Scientist: Which surface of the target, a chorismate mutase from Alphaproteobacteria, does our antibody Fv cover?

Target: MTELTKPDDCKSMEELRHQIDKLDIKIVKLLAKRSKFIDRATDLKSINGMPARIPDRIESVVSNAREAAQELDLDSDLVEKIWRILIEWSIQREAEIIREE

Starting Fv: VH: EVQLVESGGGVVQPGRSLRLSCAASGFTNPLGVLHWVRQAPGKGLEWVAVIGPLGSTTYYADSVKGRFTISRDNSKSTLYLQMNNLRAEDTAVYYCARDLVKKDGGQSRYTLSFGYWGQGTLVTVSS VL: QSVLTQPPSVSAAPGQKVTISCSGSSSNIGANSVSWYQQLPGTAPKLLIYDNSDRASGIPDRFSGSKSGTSATLGITGLQTGDEADYYCGTWDSSKDTFVFGGGTKLTVL

Backbone model:
């Protein structure tokens, strides 16, 4: 990723904001990819009979995200909040096609 | 009124290809689990393939794996079966079928039961 | 041979009852819901029973379905000459990731 400047190498607020904007676009691209996997899960579940909301899986996903955050010195409570929003949105997207529970 | 209408059947030589279509109309929810089922003359039903509502998940009978491809175009409410390297034993009436969906509390449950059938299209593979 | 075994034919007189068996395995009937289909001569199949025992819309209550272990049964009472058809059981097979039909049973009403 030759387009990203390190935080310590940004010499102005304008330069820093441009780097954050570029990074935010990369995050959105990853979220778009994640959404395609959710659609694949919807298709699989339509045939195997699983519902959109699987409580044990939700807690496993959150636990994995918290562990990853901790290993990267990121606030794990922040990551849990983000992932619970993503998970709930994903469940509602699946529930447009398959049963929620 | 709900309807499934197959087309594209015909007489073809062995080793050739044919593409079947199934147009779906009248369904309140256009996104269903769709199947192809075939029946050789004088024989029983043989399930061929299934495709999920979003078109990404497919399964095939062993007799057609590697030769047939099920697909769908949800913008046209149309199901397809691409049949390559056809053999005499592929001669059959091909039915399009749609899964019966049970609604409970606003939730959709797929039953894997063929609640809706087309009238079929005949494919004959002969020299 | 069909993965699901049905008798090739059954017969009974009008007004009587008949049962049609469907025998499978733990990966198909044992693990998944069974459906039943009627095919009148020269027509497409029609769903009779889904979820082992639930009648499809418009199917009279003289048609019934049940499942025990790896076997399923279609029951038809009050036989009518219009019931003369081929009958198929079907279910998902979880070990093969395929749907499977029985070989079919020809019902003759004598």
């Amino acid at each position: 990723m030759t387009e990203l400047t390190k935080p310590d190498d940004c010499k102005s607020m304008e330069e820093l904001r441009h780097q954050i904007d570029k990074l935010d676009i990369k995050i959105v691209k990853l979220l778009a990819k994640r959404s395609k996997f959710i659609d694949r899960a919807t298709d699989l579940k339509s045939i195997n009979g699983m519902p959109a909301r699987i409580p044990d899986r939700i807690e496993s996903v959150v636990s994995n995200a918290r562990e990853a955050a901790q290993e990267l010195d990121l606030d794990s409570d922040l990551v849990e909040k983000i992932w619970r929003i993503l998970i709930e949105w994903s469940i509602q997207r699946e529930a447009e096609i398959i049963r929620e529970e | 009124e709900v309807q499934l209408v197959e087309s594209g059947g015909g007489v073809v030589q062995p080793g050739r290809s044919l593409r079947l279509s199934c147009a779906a109309s009248g369904f309140t929810n256009p996104l269903g689990v769709l199947h192809w089922v075939r029946q050789a003359p004088g024989k029983g039903l043989e399930w061929v393939a299934v495709i999920g509502p979003l078109g990404s998940t497919t399964y095939y009978a062993d007799s057609v794996k590697g030769r047939f491809t099920i697909s769908r175009d949800n913008s046209k409410s149309t199901l397809y079966l691409q049949m390559n390297n056809l053999r005499a034993e592929d001669t059959a009436v091909y039915y399009c079928a749609r899964d019966l969906v049970k609604k409970d509390g606003g939730q959709s449950r797929y039953t894997l039961s063929f609640g809706y059938w087309g009238q079929g299209t005949l494919v004959t593979v002969s020299s | 041979q069909s993965v699901l075994t049905q008798p090739p034919s059954v017969s009974a007189a009008p007004g009587q009852k008949v049962t049609i068996s469907c025998s499978g395995s733990s990966s198909n009937i044992g693990a998944n819901s069974v459906s039943w289909y009627q095919q009148l001569p020269g027509t497409a199949p029609k769903l009779l029973i889904y979820d082992n025992s639930d009648r499809a819309s418009g199917i009279p209550d003289r048609f019934s379905g049940s499942k025990s272990g790896t076997s399923a049964t279609l029951g038809i009472t009050g036989l009518q000459t219009g019931d003369e058809a081929d009958y198929y059981c079907g279910t998902w097979d979880s070990s093969k990731d395929t749907f499977v039909f029985g070989g079919g049973t020809k019902l003759t009403v004598l």

Colleague: It covers a target helix bearing Asp39, Arg40, Asp43 and Ile47, and the stretch from Ile97 toward the C terminus. Numbering is sequential along each chain. These structures are computed, as is every judgment that binding rises, falls or holds.

Scientist: Take VH proline 53 to serine, glycine 55 to arginine and tyrosine 110 to threonine. Pro53 and Tyr110 rest against target Ser46 and Ile97, while Gly55's backbone hydrogen-bonds to target Asp43. Is this mutant a better binder?

Colleague: No, it is predicted to be poorer, with no reliable pose. Losing both rings may leave target Ile97 poorly covered.

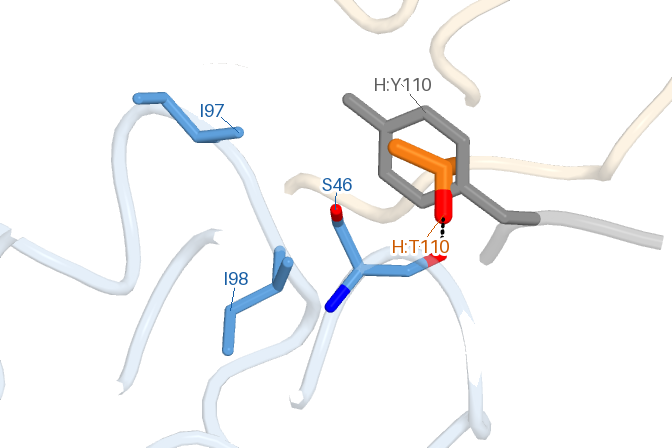
VH tyrosine 110 to threonine is shown by target Ser46, Ile97 and Ile98, with the old side chain gray, the new orange and the target blue. Only one of the repeated predictions is pictured each time, with dashes for its possible hydrogen bonds; the text goes by what most predictions agree on, which may be fewer bonds.

Scientist: Rate VH glycine 55 to valine, threonine 57 to glutamate and serine 108 to asparagine. Gly55 and Thr57 hydrogen-bond to target Asp43, Thr57 also to Arg40, and Ser108 pairs backbones with target Arg99.

Colleague: Harmful, by prediction. Its placement is uncertain, but a glutamate beside target Asp43 could be repelled.

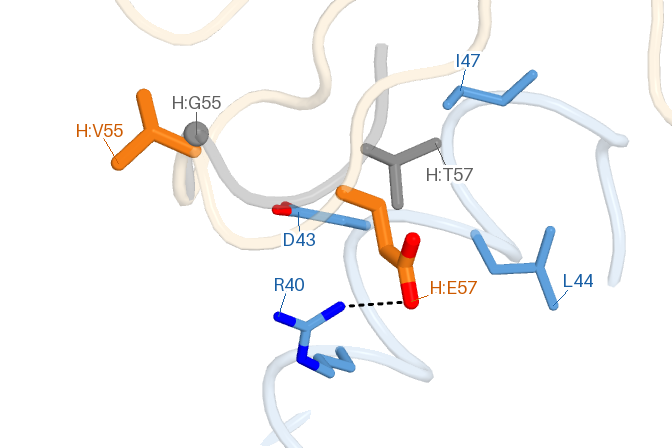
VH threonine 57 to glutamate and glycine 55 to valine appear with target Arg40 and Asp43.

Scientist: Is VH glycine 52 to histidine with threonine 57 to phenylalanine a gain-of-binding mutant? In CDR-H2, Gly52 grazes target Asp43, Ser46 and Ile47, and Thr57 bonds to Arg40 and Asp43.

Colleague: No, it is expected to lose binding, and no clear pose emerges. Two rings may crowd the helix, and phenylalanine lacks threonine's hydrogen-bonding hydroxyl.

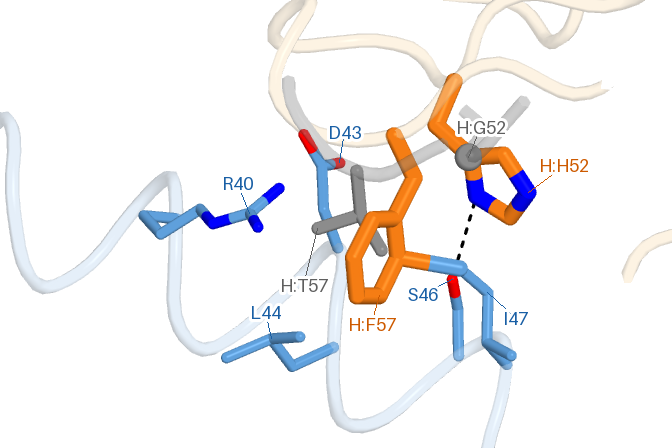
VH threonine 57 to phenylalanine and glycine 52 to histidine appear with target Arg40, Asp43 and Ile47.

Scientist: Which way does binding move with VH leucine 31 to isoleucine and leucine 54 to phenylalanine? Both leucines touch target Ile97, and Leu54 also meets Asp39, Thr42 and Asp43.

Colleague: Downward, in the model, with the docking unresolved. Both positions stay hydrophobic, so shape may matter.

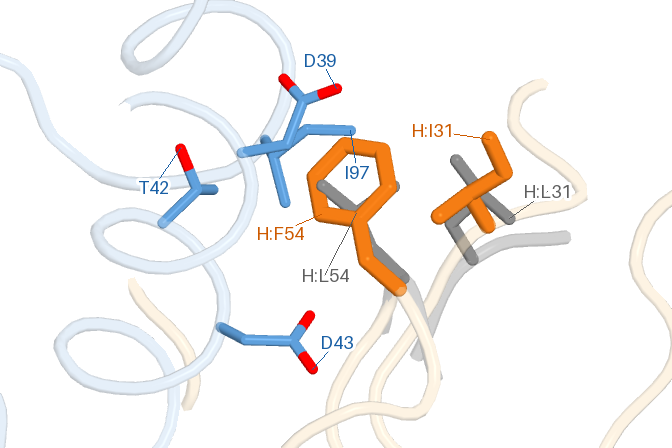
VH leucine 54 to phenylalanine and leucine 31 to isoleucine appear with target Thr42 and Ile97.

Scientist: Do VH proline 53 to valine, serine 56 to lysine and tyrosine 110 to tryptophan make a better binder? Pro53 and Tyr110 contact target Ser46 and Ile97; Ser56 hydrogen-bonds to target Arg40 and Asp43.

Colleague: No, a poorer one is predicted, without a trustworthy pose. Tryptophan may not reproduce Tyr110's hydrogen bond to the target's Ile97 backbone.

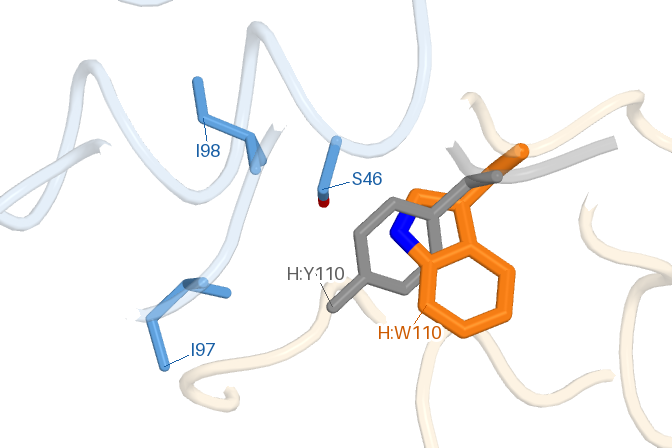
VH tyrosine 110 to tryptophan appears with target Ser46, Ile97 and Ile98.

Scientist: How do you rate VH leucine 31 to phenylalanine, serine 56 to leucine and threonine 57 to asparagine? Leu31 touches target Ile97; the other two hydrogen-bond to target Arg40 and Asp43.

Colleague: Beneficial, by prediction, so this becomes the parent. VH Phe31 still meets target Ile97, and Asn57 keeps both hydrogen bonds. VH Leu56 gives up a side-chain bond to Asp43 but keeps its backbone bonds and lies against target Asp39, Arg40 and Asp43. Even charged residues have carbon stems to bury, which may explain the gain, though no mutation is isolated.

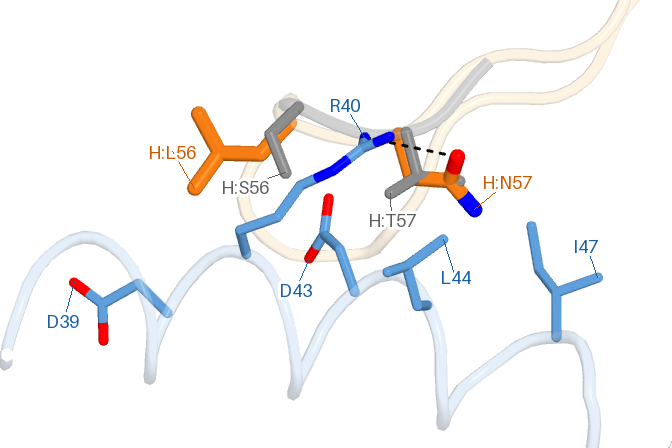
VH threonine 57 to asparagine and serine 56 to leucine appear with target Asp39, Arg40 and Asp43.

Scientist: Does VH leucine 56 to glutamate with glutamine 107 to tyrosine gain binding? Leu56 covers target Asp39, Arg40 and Asp43; Gln107, in CDR-H3, touches target Arg99 and bonds to Glu100's backbone.

Colleague: No, the computed loss is large, and the pose is undetermined. Glutamate would probably face two target aspartates.

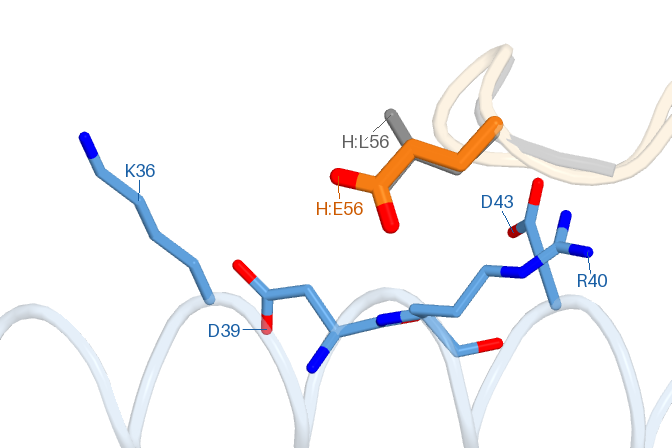
VH leucine 56 to glutamate is overlaid on the parent's pose by target Asp39, Arg40 and Asp43.

Scientist: What direction for VH glycine 52 to alanine, proline 53 to glycine and leucine 54 to glutamine? Gly52 skims target Asp43 and Ser46, while the other two pack against Asp43 and Ile97.

Colleague: Steeply downward in the prediction, with no dependable placement. Replacing rigid proline with flexible glycine could loosen the loop.

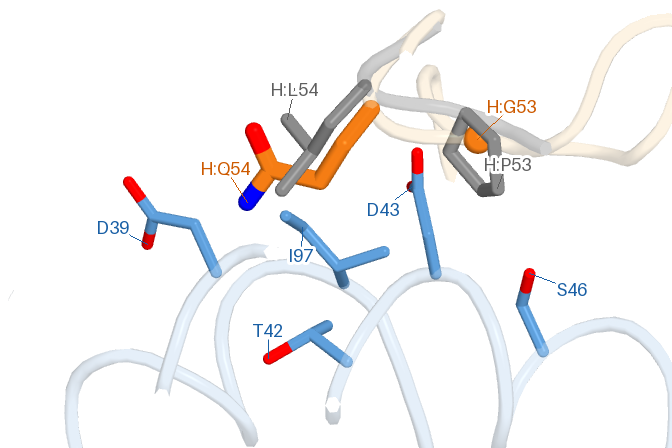
VH leucine 54 to glutamine and proline 53 to glycine appear with target Asp43 and Ile97.

Scientist: Do VH valine 33 to glutamine, leucine 54 to aspartate and serine 108 to phenylalanine beat the parent? Val33 brushes target Ser46 and Ile47, Leu54 spans Asp39 to Ile97, and Ser108 bonds to Arg99's backbone.

Colleague: No, the mutant is modelled as far poorer and finds no convincing pose. Aspartate would put negative charge near target Asp39 and Asp43.

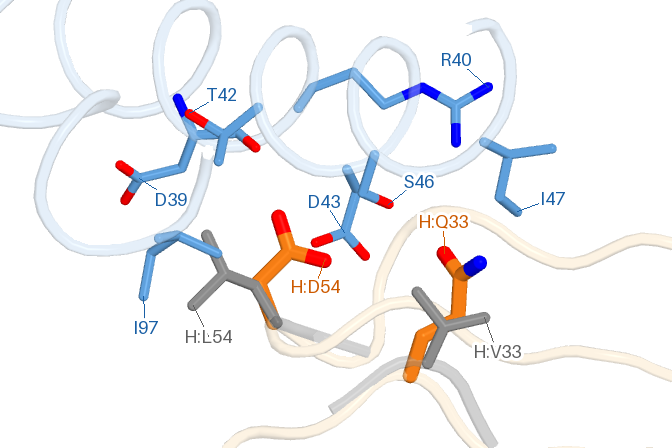
VH leucine 54 to aspartate and valine 33 to glutamine are overlaid on the parent's pose by target Asp43 and Ile47.

Scientist: Rate VH phenylalanine 31 to isoleucine, valine 50 to isoleucine and leucine 54 to isoleucine. Phe31 and Leu54 contact target Ile97, and Val50 contacts target Ile47.

Colleague: Very harmful, the prediction says, leaving the arrangement unclear. Isoleucine branches close to the backbone and may fit these spots badly.

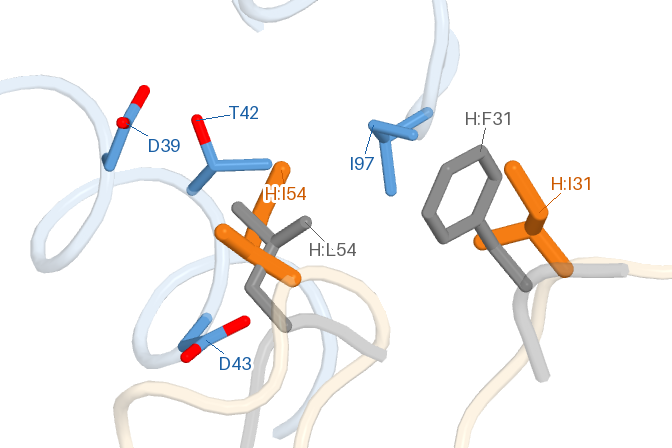
VH leucine 54 to isoleucine and phenylalanine 31 to isoleucine appear with target Thr42 and Ile97.

Scientist: Is there a gain from VH leucine 54 to asparagine, leucine 56 to tryptophan and arginine 109 to glutamine? Both leucines lie against target Asp39 and Asp43, and Arg109 against target Arg99.

Colleague: No, a heavy loss is expected, with no settled pose. Asparagine may sacrifice nonpolar packing, and tryptophan may be too bulky.

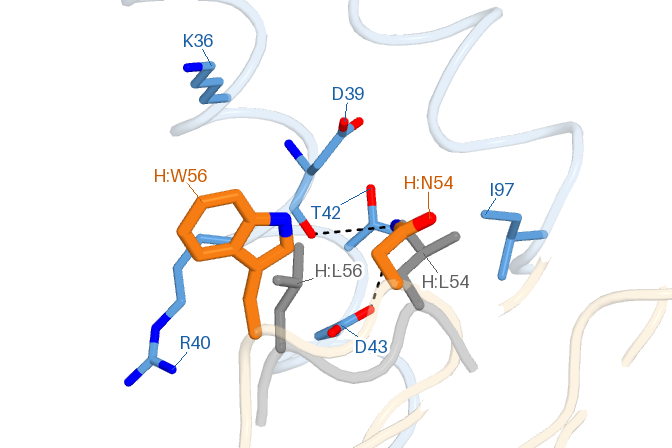
VH leucine 54 to asparagine and leucine 56 to tryptophan appear with target Asp39, Arg40 and Asp43.

Scientist: Where does binding go with VH leucine 54 to tyrosine and glutamine 107 to histidine? Leu54 sits between the target helix and Ile97; Gln107 touches target Arg99 and Glu100.

Colleague: Sharply down, as computed, and the contacts cannot be read. Aromatic, polar and isomeric replacements for Leu54 all appear in weaker mutants, suggesting a close fit, though each comes with other mutations.

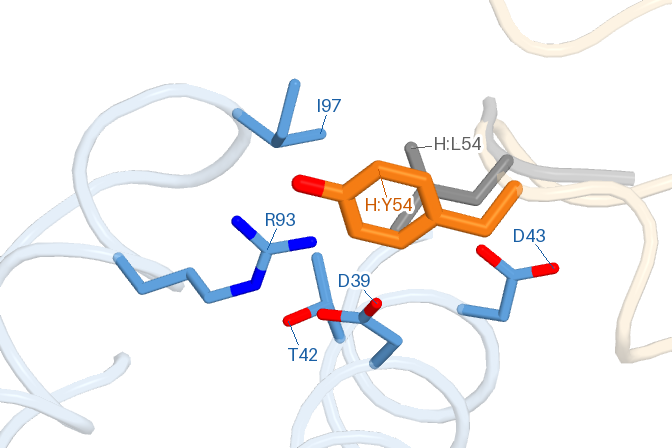
VH leucine 54 to tyrosine appears with target Asp39, Thr42, Arg93 and Ile97.

Scientist: Do VH glycine 52 to valine, leucine 56 to threonine and tyrosine 110 to leucine give a better binder? Gly52 and Leu56 border target Asp43, while Tyr110 touches target Ser46, Ile97 and Ile98.

Colleague: No, a much poorer one is predicted, with doubtful docking. Leucine cannot supply Tyr110's side-chain hydrogen bond, which is one possible cost.

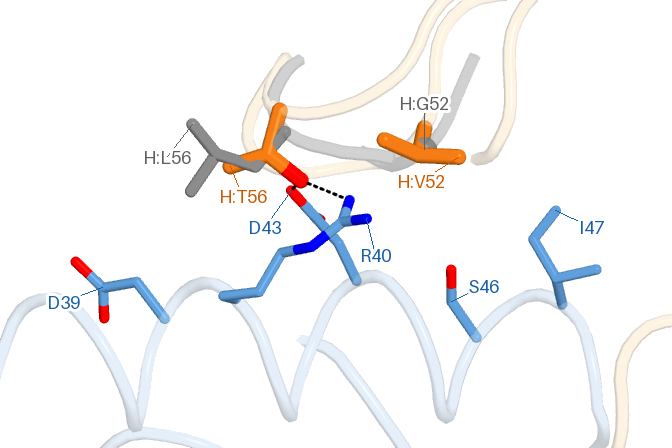
VH leucine 56 to threonine and glycine 52 to valine appear with target Arg40, Asp43 and Ser46.

Scientist: Your rating for VH glycine 52 to lysine, glutamine 107 to tyrosine and leucine 112 to valine? They respectively skim target Asp43, touch Arg99 and Glu100, and contact Ile47.

Colleague: Strongly harmful in the model, which cannot place it securely. Lysine may lack room, and the shorter valine may not reach target Ile47.

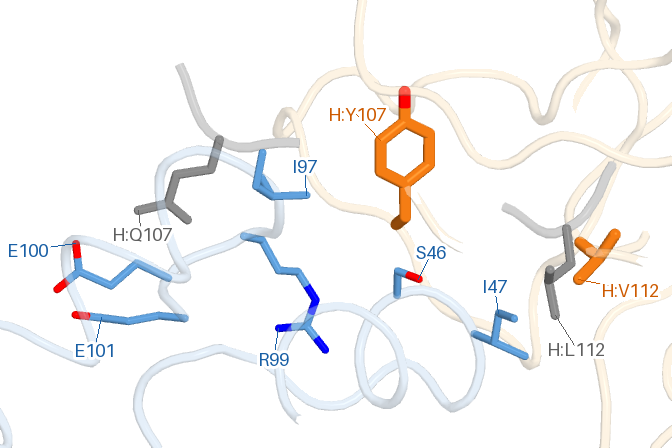
VH glutamine 107 to tyrosine and leucine 112 to valine are overlaid on the parent's pose by target Ile47, Arg99 and Glu100.

Scientist: Does VH glycine 52 to arginine with leucine 56 to valine gain binding? Gly52 lightly touches target Asp43 and Ser46; Leu56 covers Asp39, Arg40 and Asp43.

Colleague: No, it is predicted to lose a great deal, with no credible pose. Every mutant with a side chain at VH 52 fares worse, so glycine's light contact may reflect a lack of space.

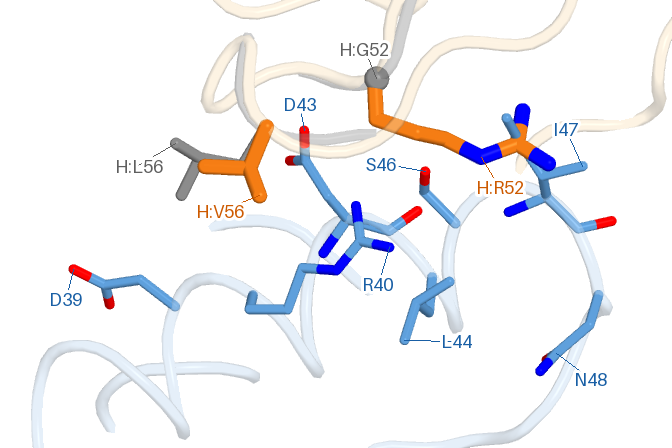
VH leucine 56 to valine and glycine 52 to arginine are overlaid on the parent's pose by target Arg40, Asp43 and Ser46.

Scientist: Which direction for VH asparagine 57 to threonine and aspartate 99 to asparagine? Asn57 bonds to target Arg40 and Asp43; Asp99, in CDR-H3, has no lasting target contact.

Colleague: Strongly upward, by prediction, making this the parent. The restored VH Thr57 hydrogen-bonds to target Arg40 and Asp43 and touches Ile47, while VH Asn99 just grazes target Glu101. The pose shifts, and VH Thr28 and Asn29 bond to the backbones of target Glu101 and Arg99, respectively. A few contacts go, including VH Leu56's bond to target Arg40. Removing a negative charge may let the acidic tail approach, but the two mutations are not separated.

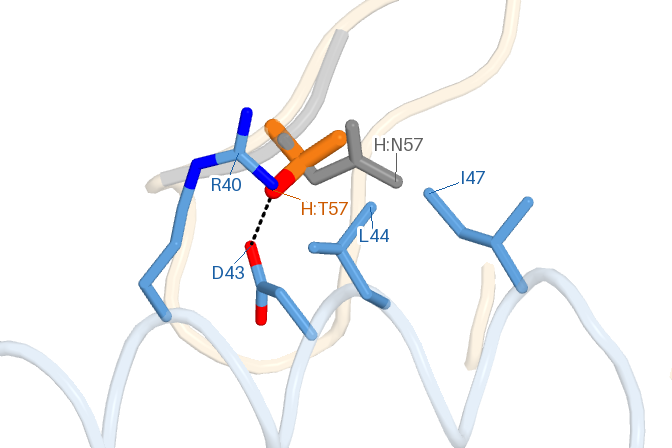
VH asparagine 57 to threonine appears with target Arg40, Asp43, Leu44 and Ile47.

Scientist: Do VH asparagine 99 to glutamate and phenylalanine 114 to leucine improve on that? Asn99 grazes target Glu101, and Phe114 makes no consistent contact.

Colleague: No, modelled binding is far poorer. VH Glu99 only brushes target Ser46, and Leu114 stays out of steady contact. The pose moves: VH Gln107 regains contact with target Arg99, but Thr28 and Asn29 lose their bonds to the tail. That fits repulsion by an acid at VH 99, though Leu114 may contribute.

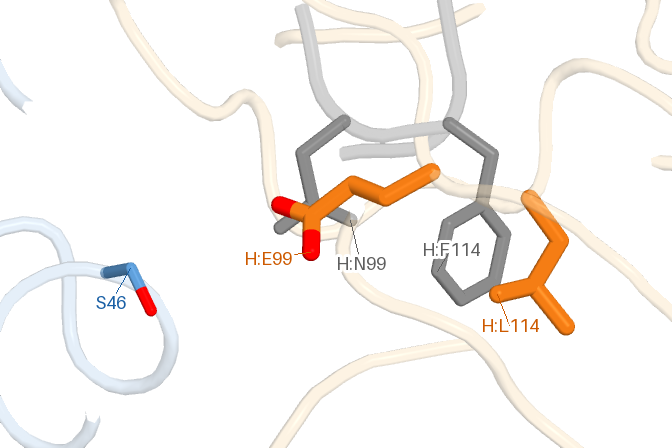
VH asparagine 99 to glutamate and phenylalanine 114 to leucine appear with target Ser46.

Scientist: Rate VH asparagine 29 to serine, glycine 55 to aspartate and valine 101 to leucine. Asn29 bonds to target Arg99, Gly55 now just skims target Asp43, and Val101 packs and bonds with target Glu101.

Colleague: Very harmful, as predicted. VH Ser29 loses steady contact, Asp55 grazes target Asp43, and VH Leu101 meets target Arg99 and Glu100 instead of Glu101. Lost tail bonds and neighbouring like charges could both be responsible.

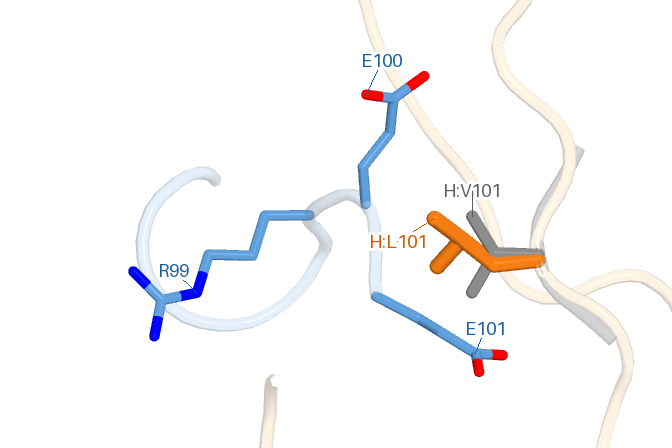
VH valine 101 to leucine appears with target Arg99, Glu100 and Glu101.

Scientist: Which design comes out best?

Colleague: The one carrying VH leucine 31 to phenylalanine, serine 56 to leucine and aspartate 99 to asparagine. Its predicted binding far exceeds the starting design's, and its interface is modelled with confidence.

Final Fv: VH: EVQLVESGGGVVQPGRSLRLSCAASGFTNPFGVLHWVRQAPGKGLEWVAVIGPLGLTTYYADSVKGRFTISRDNSKSTLYLQMNNLRAEDTAVYYCARNLVKKDGGQSRYTLSFGYWGQGTLVTVSS VL: QSVLTQPPSVSAAPGQKVTISCSGSSSNIGANSVSWYQQLPGTAPKLLIYDNSDRASGIPDRFSGSKSGTSATLGITGLQTGDEADYYCGTWDSSKDTFVFGGGTKLTVL

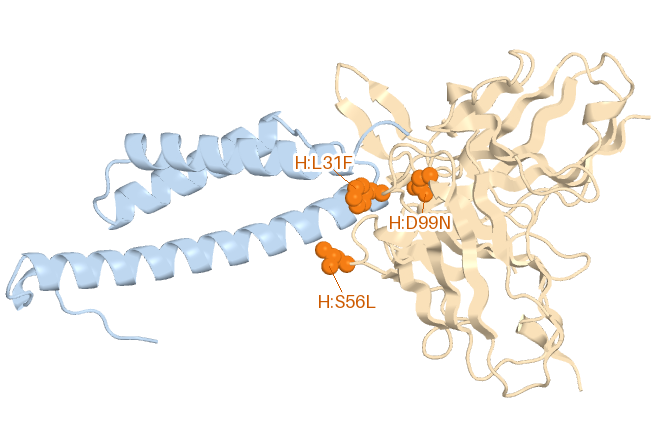
The whole final complex shows the target in pale blue, the binder in pale orange and the changed side chains as orange spheres.

Scientist: So what does this target want?

Colleague: Along the helix around target Asp43, the predictions favor a compact CDR-H2: glycines at VH 52 and 55, Pro53, leucines at 54 and 56, and a small hydrogen-bonding residue such as threonine at 57. They favor nonpolar cover for target Ile97 from VH Phe31, Pro53 and Leu54, with Tyr110 bonding to its backbone, and for target Ile47 from VH Val50, Tyr59 and VL Trp92.

At the acidic tail they favor neutral VH Asn99, hydrogen bonds from VH Thr28, Asn29 and Val101, and salt bridges from VH Arg98 to target Glu101 and VH Lys103 to target Glu100. They disfavor added acids near either acidic patch, bulk at VH 52, and replacing VH Leu54 or Tyr110. Since the mutations come in groups, each single-position preference remains an inference.